Mutating a minibinder against a Methylophilaceae serine aminopeptidase

The target was a serine aminopeptidase S33 domain-containing protein from Methylophilaceae.

Target sequence: MRHIIDLANAGKRANTLIILLPGANHLPEDFVTQGFVSTVRQRQLDIDLVMPELAFDQIANQSVLRKIHETVMQPYSTLGYRNIWIAGISIGGYVAIAYAHRYPEQVNGLLLLAPYPGNRITTSEVALAGGVKAWAPDAIPDDDTERGNWYWLKNNTDTTNVNPTEVHLGYGADDRFSEGIAMMAQTLPEEYVDKISGGHVWPVWQQLWQNFLDKRFSAKS

Starting binder sequence: MKILELTRSQLERLKDELEDLHHDSGNEQDRLMIFKLIEAFDELLSDPDIDSYSFHIFRYTDDKYIIITPNGTANIVSESVYEEILEAANEER

Backbone model:
Amino acid sequence: MRHIIDLANAGKRANTLIILLPGANHLPEDFVTQGFVSTVRQRQLDIDLVMPELAFDQIANQSVLRKIHETVMQPYSTLGYRNIWIAGISIGGYVAIAYAHRYPEQVNGLLLLAPYPGNRITTSEVALAGGVKAWAPDAIPDDDTERGNWYWLKNNTDTTNVNPTEVHLGYGADDRFSEGIAMMAQTLPEEYVDKISGGHVWPVWQQLWQNFLDKRFSAKS
Amino acid sequence: MKILELTRSQLERLKDELEDLHHDSGNEQDRLMIFKLIEAFDELLSDPDIDSYSFHIFRYTDDKYIIITPNGTANIVSESVYEEILEAANEER
């Protein structure tokens, strides 16, 4: 799959790789024009960035997960990164969770920026159950990505999980998905959740990205 | 091919109607195609200085259409979504 790369240092890999997954109508170049790349460089962080182009038909038919795995994750995971993260915006966050579900133990962490939580039928099902921890689905079809994502989150945050993936979550208070995202937030440590004013827009996502980098990666390594 | 002009208010109402269609869609692929179009509308509406939007629509297959947004994104839509778009363009401005 087409992707663009930004390296912290020429000829040397950073300590951390972050794979950035865009929104539904976005190109990898939008991360450049919207200041995601410059934010990392201005902070002189020891982070390499990989920004794949997501074909929406591949998201819709679920083939995108294998494409990410075979053409990005596997090649880059052999290069000696100590930490590999996926960060995703909206549908990119939805894909990030789906990837972690399909290919366990591939990433050290997820950053979910305004993640698409599924449609109202799915989010109402979780809410009516009393939230993620109380939600007890019978069986989830393999092709039900929405419920599969909620199920992964439930199990990842369960106290019986001895090796949870680190999950950070950022969203705008006026985001059209804020009710569904707030249910995700209830499963996470308070320090991993960032809720700010604003809607489902790039300026909010930029601020959440800056806050995350400053909180999680602020010291130069 | 058609050219449709919507005001900001018409686009906002169309987005609300598409949210309801997204809720009612039983097929995950159809829901995601509607979601993609809603995301495109959110991006258009994010600039408060723009209040008129020009869309190009043409038939893609027997039961599908392509809508091209003012900023050049292409979205495949069902006949029912196409009918909602046409209805929105005919509403009071």
């Amino acid at each position: 799959m087409r992707h663009i790369i930004d390296l912290a240092n020429a000829g040397k890999r950073a300590n951390t790789l972050i794979i950035l997954l865009p929104g539904a109508n976005h190109l990898p170049e939008d991360f450049v024009t919207q200041g995601f790349v410059s934010t990392v460089r201005q902070r002189q962080l020891d982070i390499d960035l990989v920004m794949p182009e997501l074909a929406f038909d591949q998201i819709a038919n679920q083939s995108v997960l294998r494409k990410i795995h075979e053409t990005v994750m596997q090649p880059y995971s052999t290069l000696g990164y100590r930490n590999i993260w996926i960060a995703g915006i909206s549908i990119g966050g939805y894909v990030a969770i789906a990837y972690a579900h399909r290919y366990p133990e591939q990433v050290n962490g997820l950053l979910l920026l305004a993640p698409y939580p599924g449609n109202r039928i799915t989010t109402s099902e979780v809410a009516l159950a009393g939230g993620v921890k109380a939600w007890a689905p019978d069986a989830i079809p393999d092709d039900d990505t929405e419920r599969g994502n909620w199920y992964w989150l439930k199990n990842n945050t369960d106290t019986t999980n001895v090796n949870p993936t680190e999950v950070h979550l950022g969203y705008g208070a006026d985001d059209r998905f804020s009710e569904g995202i707030a249910m995700m937030a209830q499963t996470l440590p308070e320090e991993y959740v960032d809720k700010i004013s604003g809607g489902h827009v790039w300026p909010v996502w930029q601020q959440l990205w800056q806050n995350f980098l400053d909180k999680r990666f602020s010291a130069k390594s | 091919m058609k050219i449709l002009e919507l005001t900001r208010s018409q686009l906002e109402r169309l987005k609300d109607e598409l949210e309801d269609l997204h809720h009612d869609s039983g097929n995950e692929q159809d829901r995601l195609m509607i979601f993609k179009l809603i995301e495109a509308f959110d991006e258009l509406l994010s600039d408060p200085d723009i209040d008129s939007y020009s869309f190009h629509i043409f038939r893609y297959t027997d039961d599908k259409y392509i809508i091209i947004t003012p900023n050049g994104t292409a979205n495949i839509v069902s006949e029912s979504v196409y009918e909602e778009i046409l209805e929105a363009a005919n509403e009071e401005r």

All structures and binding effects described here were computed, and none was measured.

Step 1. The first mutation was E39R, in the binder's second helix. Glu39 packed against the target's Ala24, hydrogen-bonded to Ser90 and His200, and formed a salt bridge with Arg176. The variant was predicted to bind far worse than the starting design, which remained the incumbent. No reliable bound structure emerged, but a long, positive side chain probably fitted poorly where a carboxylate had paired with an arginine.

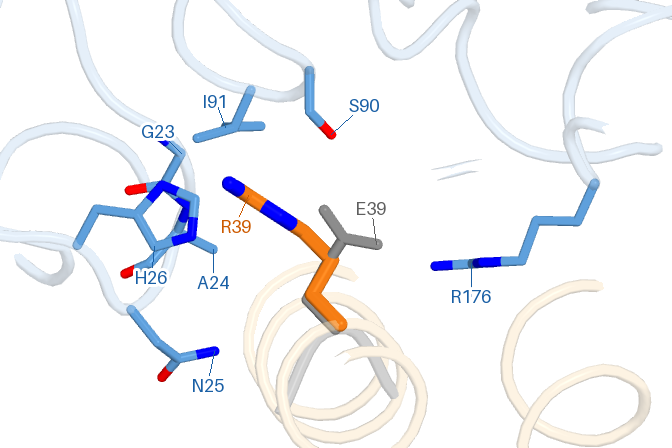
E39R laid onto the earlier design's pose, with the old side chain gray, the new one orange, and target residues including Ala24, Ser90 and Arg176 blue. These views use one predicted model apiece and draw its polar contacts as dashes; the description keeps to bonds found in a majority of the models.

Step 2. One helical turn along, D42K replaced the binder's Asp42, another salt-bridge partner of the target's Arg176. Predicted binding was much weaker. The binder could not be placed with confidence, and the likely cause was that an attraction to Arg176 had become a repulsion.

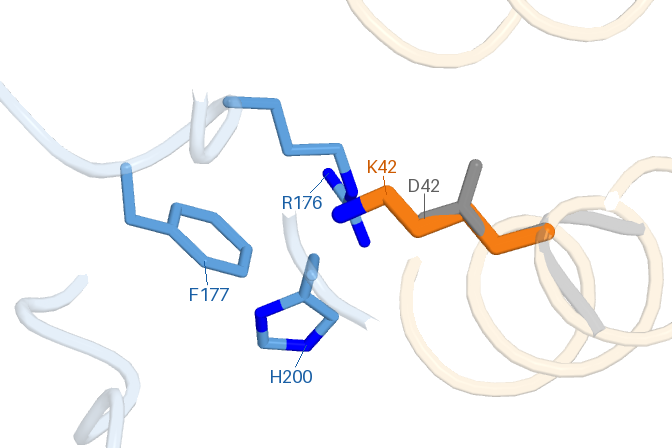
D42K overlaid on the earlier pose, beside the target's Arg176, Phe177 and His200.

Step 3. I38R changed the binder's Ile38, a second-helix residue that rested against the target's Arg176. The predicted effect was strongly negative, and the model gave no dependable complex. No acid had been removed this time, which suggested that adding a bulky positive group near Arg176 could be costly in itself.

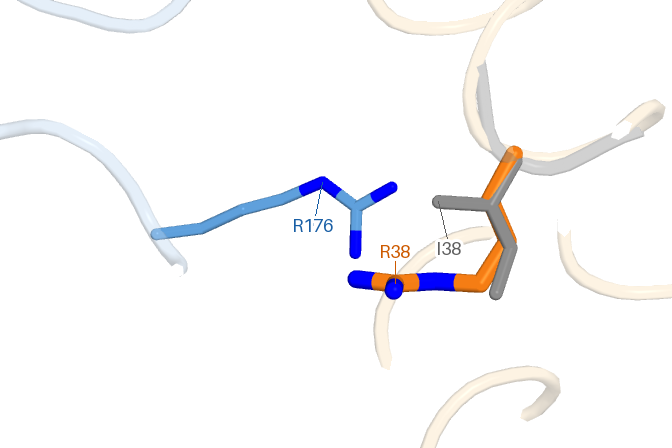
I38R superimposed on the earlier pose, next to the target's Arg176.

Step 4. D42R put arginine in place of the binder's Asp42 and its salt bridge to the target's Arg176. It was predicted to be very harmful. Arg42 packed against Arg176, bringing like charges together. The binder's Glu19 and Ile38 lost their contacts with Arg176, and its Glu39 lost the hydrogen bond to the target's Ser90. As with lysine, repulsion was the probable cause, and here the disturbance seemed to spread to neighboring contacts.

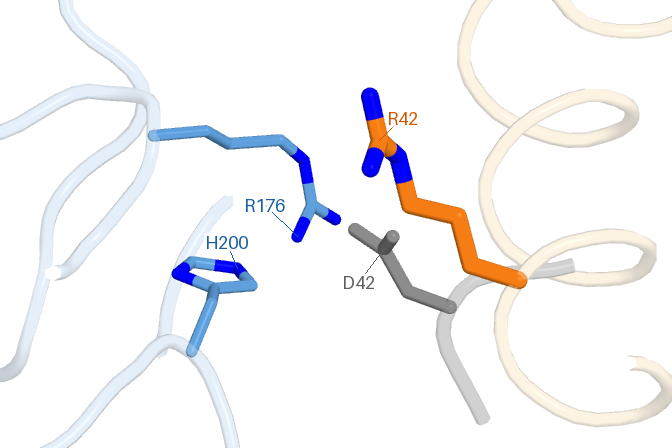
D42R with the target's Arg176 and His200.

Step 5. In the binder's first helix, H22W enlarged His22, which hydrogen-bonded to the target's Tyr116 and lay against both Tyr116 and Asn119. This design was predicted to bind far worse. Tryptophan kept the interactions with Tyr116 but traded Asn119 for the target's Phe177. The smaller, more polar histidine may have been better suited to a site bordered by an asparagine.

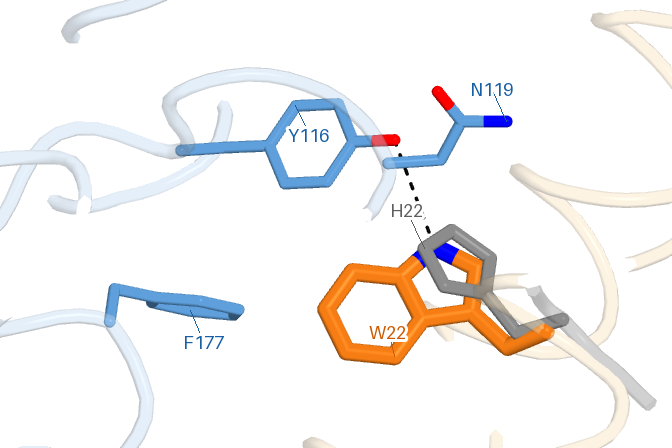
H22W among the target's Tyr116, Asn119 and Phe177.

Step 6. E39D shortened the binder's Glu39 by one methylene group, where it met the target's Ala24, Ser90, Arg176 and His200. Predicted binding was far weaker. Asp39 still engaged Ser90 and Arg176, but it lost the hydrogen bond to His200 and the packing against Ala24. Negative charge alone was apparently insufficient without glutamate's reach.

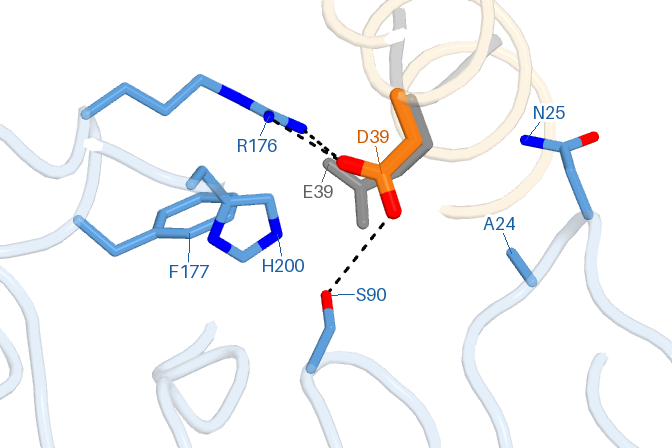
E39D with target residues including Ala24, Ser90, Arg176 and His200.

Step 7. E43L replaced Glu43, in the binder's second helix, which only grazed the target's His26 and Trp202. The predicted effect was large and negative. Leucine also just brushed those residues, along with the target's Asn25, so the contacts did not explain the result.

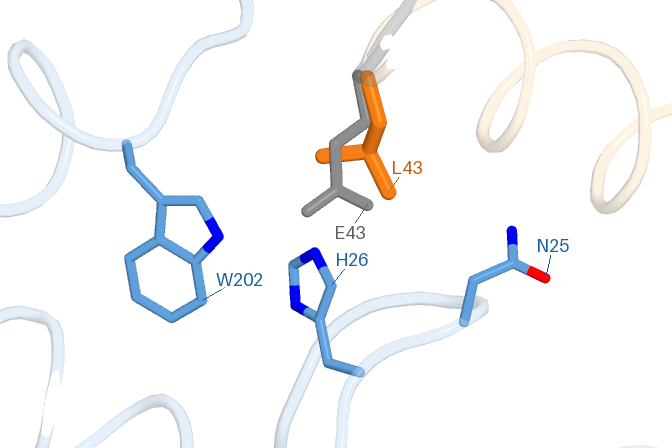
E43L near the target's Asn25, His26 and Trp202.

Step 8. Near the start of the same helix, Q29R changed the binder's Gln29, which sat against the target's Ala60. The mutation was predicted to be harmless but offered no advantage, so the incumbent stayed. Arg29 made only glancing contact with Ala60. Elsewhere, the binder's Met33 and Phe35 gained packing with the target's Phe56 and Ala24, respectively, while its Glu19 lost a salt bridge to the target's Arg176. These shifts may have been minor or may have canceled out.

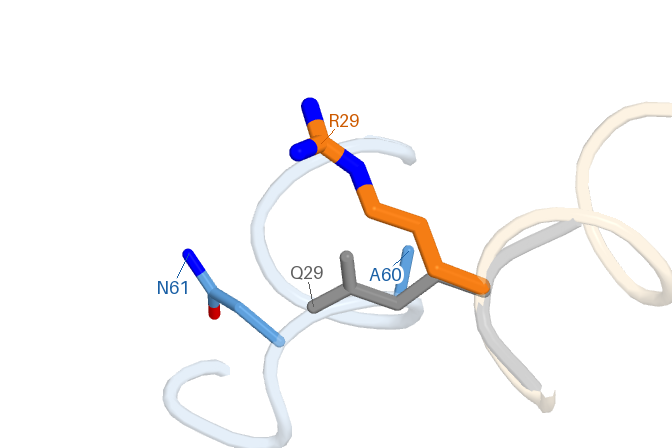
Q29R beside the target's Ala60 and Asn61.

Step 9. N75Y introduced an aromatic ring into the binder's fourth strand, where Asn75 lightly touched the target's Asn25. The variant was predicted to bind much worse, and no trustworthy arrangement of the complex was found. Tyrosine may have been too large for the space, although the faint original contact gave little evidence for any explanation.

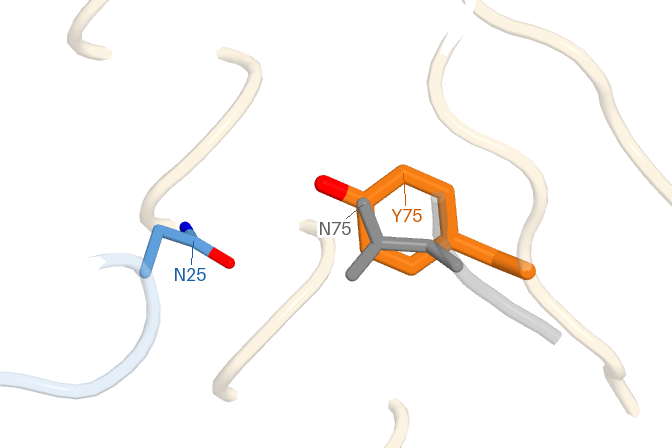
N75Y and the target's Asn25.

Step 10. E39Q converted the binder's Glu39 from an acid to an amide, amid its target partners Ala24, Ser90, Arg176 and His200. This was predicted to be very harmful, and the binding geometry became uncertain. Glutamine offered the same length and could still form hydrogen bonds, which pointed to the missing negative charge as the problem.

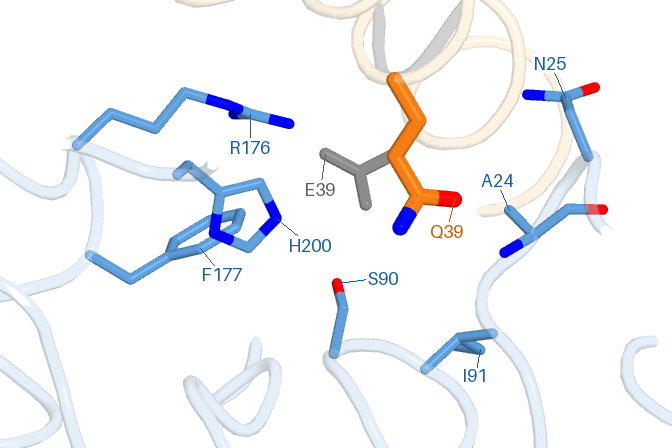
E39Q laid onto the earlier pose, with target residues including Ser90, Arg176 and His200.

Step 11. K36T altered the middle of the binder's second helix. Lys36 packed against the target's Ala24, Asn25 and Phe56, and made both side-chain and backbone hydrogen bonds with Asn25. Predicted binding was weaker. Threonine retained Ala24, Phe56 and the backbone bond, but gave up the other contacts with Asn25. The short side chain probably filled the site less well and supplied little in return.

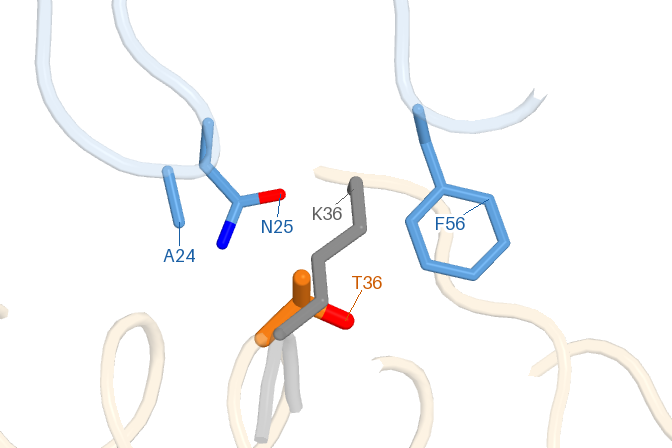
K36T with the target's Ala24, Asn25 and Phe56.

Step 12. E39S substituted a small hydroxyl side chain for the binder's Glu39, which contacted the target's Ala24, Ser90, Arg176 and His200. The predicted effect was strongly negative, with no well-defined complex to inspect. Serine lacked both charge and length, and the substitutions at this position together suggested that both were needed.

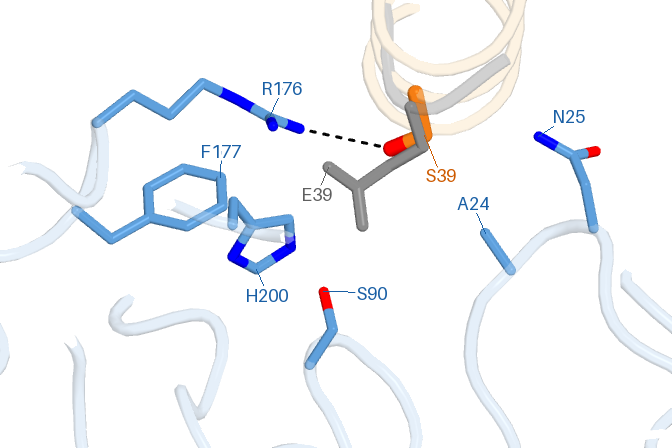
E39S with target residues including Ala24, Ser90, Arg176 and His200.

Step 13. R31Q neutralized the binder's Arg31, a second-helix residue that packed against the target's Asn119 and formed a salt bridge with Glu146. The design was predicted to bind far worse. Gln31 kept the packing and added a hydrogen bond to Asn119, but the salt bridge disappeared, as did a hydrogen bond from the binder's Glu28 to the target's Thr145. A neutral hydrogen bond was apparently a poor substitute for a positive charge beside this acidic stretch of the target.

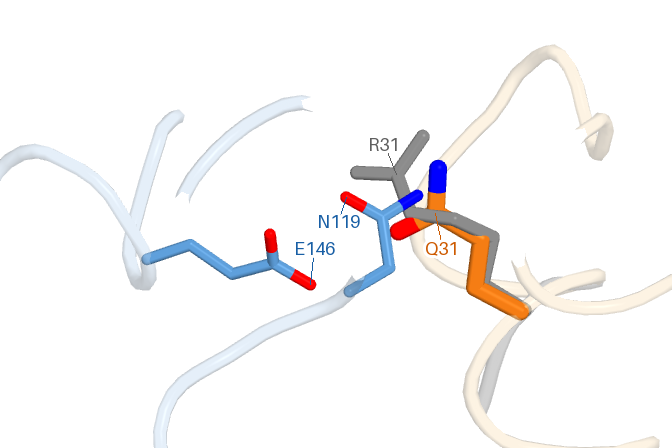
R31Q with the target's Asn119 and Glu146.

Step 14. K36L placed a branched hydrocarbon where the binder's Lys36 lay against the target's Ala24, Asn25 and Phe56 and hydrogen-bonded to Asn25. Predicted binding was much weaker. Without a reliable bound structure, the cause remained unclear. Leucine could not reproduce lysine's side-chain hydrogen bond, and its shape may have provided no compensating packing.

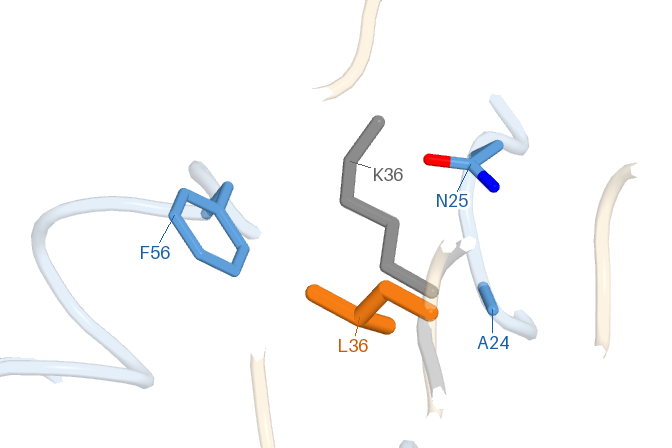
K36L near the target's Ala24, Asn25 and Phe56.

Step 15. L32W enlarged the binder's Leu32, which extended from the second helix onto the target's Phe56 and Ala60. The mutation was predicted to be very harmful. Tryptophan kept both contacts and also reached the target's Ile91, Tyr94 and Tyr116. However, the binder's His22 stopped packing against Tyr116, and its Glu28 lost the hydrogen bond to Tyr94. The large ring probably gained its contacts by crowding out more useful ones.

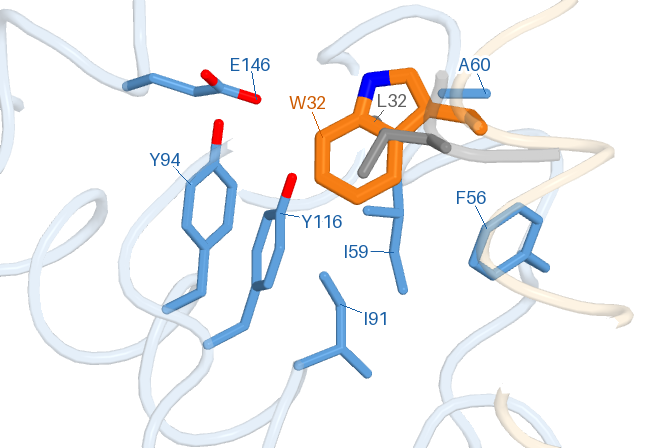
L32W among target residues including Phe56, Ala60, Ile91, Tyr94 and Tyr116.

Step 16. Toward the end of the second helix, S46Q lengthened the binder's Ser46, which scarcely reached the target's Val201. The variant was predicted to bind better and became the incumbent. Gln46 packed against Val201, presumably because its longer side chain spanned a gap that serine had left. The binder's Ile38 no longer packed against the target's Arg176, suggesting that this contact was dispensable.

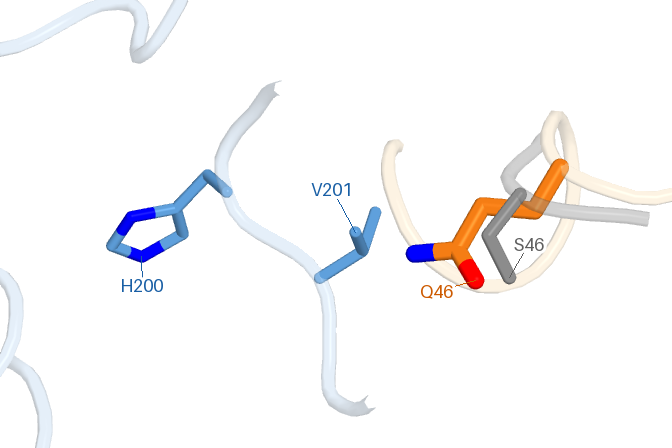
S46Q beside the target's His200 and Val201.

Step 17. With S46Q carried forward, E19D shortened Glu19 in the binder's first helix, which now made only marginal contact with the target's Arg176. The predicted effect was negative, and glutamate was retained. Asp19 had no persistent contact with the target. Drawing the charge away from Arg176 may have weakened a longer-range attraction, though so slight a contact made that explanation tentative.

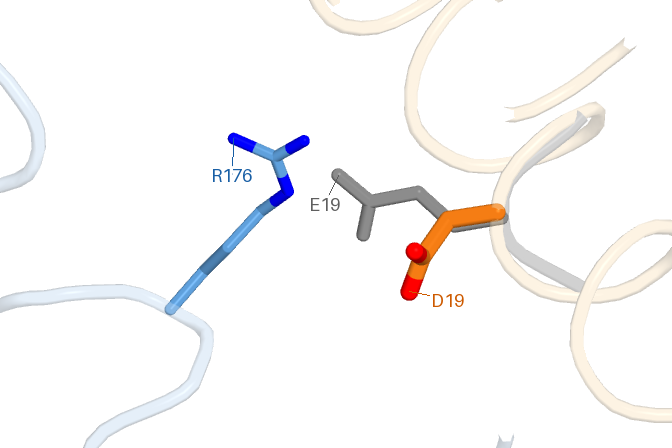
E19D and the target's Arg176.

Step 18. Also on the S46Q incumbent, K36F replaced the binder's Lys36, which packed against the target's Ala24, Asn25 and Phe56 and hydrogen-bonded to Asn25. It was predicted to be helpful and was kept. Phe36 preserved the contacts with Ala24 and Phe56 and reached the target's Ile91, while holding Asn25 only through the backbone bond. Elsewhere in the binder, Asn75 gained a hydrogen bond to the target's Asn25, Arg31 gained one to its Asn119, and Ile76 packed against its Phe56. The flat ring probably fitted this hydrophobic patch in a way that threonine and leucine could not, and Asn75 may have taken over lysine's polar role.

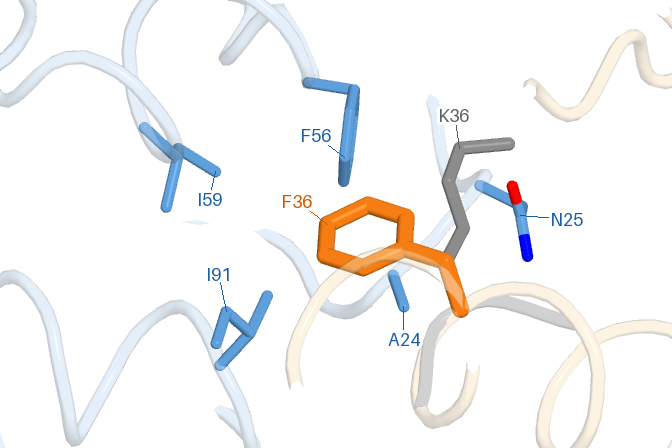
K36F with the target's Ala24, Asn25, Phe56, Ile59 and Ile91.

The best design overall carried S46Q and K36F, and it was predicted to bind far better than the starting design, with a confidently modelled interface.

Final binder sequence: MKILELTRSQLERLKDELEDLHHDSGNEQDRLMIFFLIEAFDELLQDPDIDSYSFHIFRYTDDKYIIITPNGTANIVSESVYEEILEAANEER

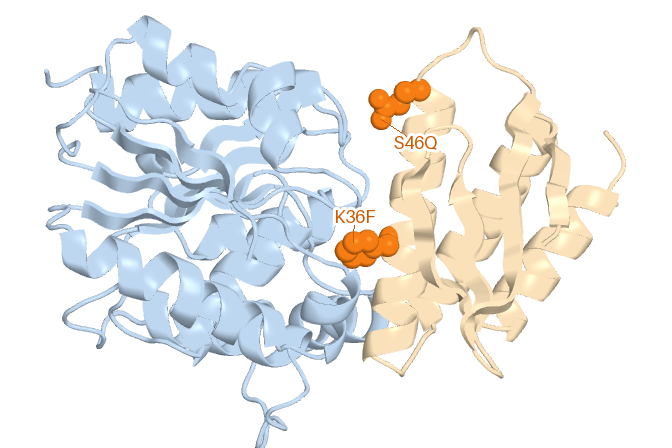
The whole final complex, with the target pale blue, the binder pale orange, and the side chains changed by K36F and S46Q as orange spheres.

Taken together, the predictions favored a binder whose second helix carried most of the interface and matched the target's charges. Glutamate at binder position 39 had the charge and length to engage the target's Arg176 and His200, and aspartate at 42 also paired with Arg176. Toward the helix's other end, the binder's Arg31 paired with the target's Glu146, while its Glu28, which was never varied, hydrogen-bonded to the target's Tyr94 and Thr145.

Between these polar groups, the predictions favored hydrophobic side chains of particular shapes: leucine at binder position 32 against the target's Phe56 and Ala60, and phenylalanine at 36 against its Ala24, Phe56 and Ile91. The binder's Phe35, also unvaried, covered the target's Ile91, Tyr116 and Phe177. Around this core, the preferred binder residues were histidine at 22, a glutamine at 46 long enough to reach the target's Val201, and the original Glu19, Glu43 and Asn75.

The predictions argued against placing positive charge near the target's Arg176, shortening or neutralizing the binder's Glu39, and removing the charge of its Arg31. They also disfavored threonine or leucine at binder position 36, tryptophan at 22 or 32, and tyrosine at 75. Added bulk appeared useful where it filled available space and left the main polar pairings intact.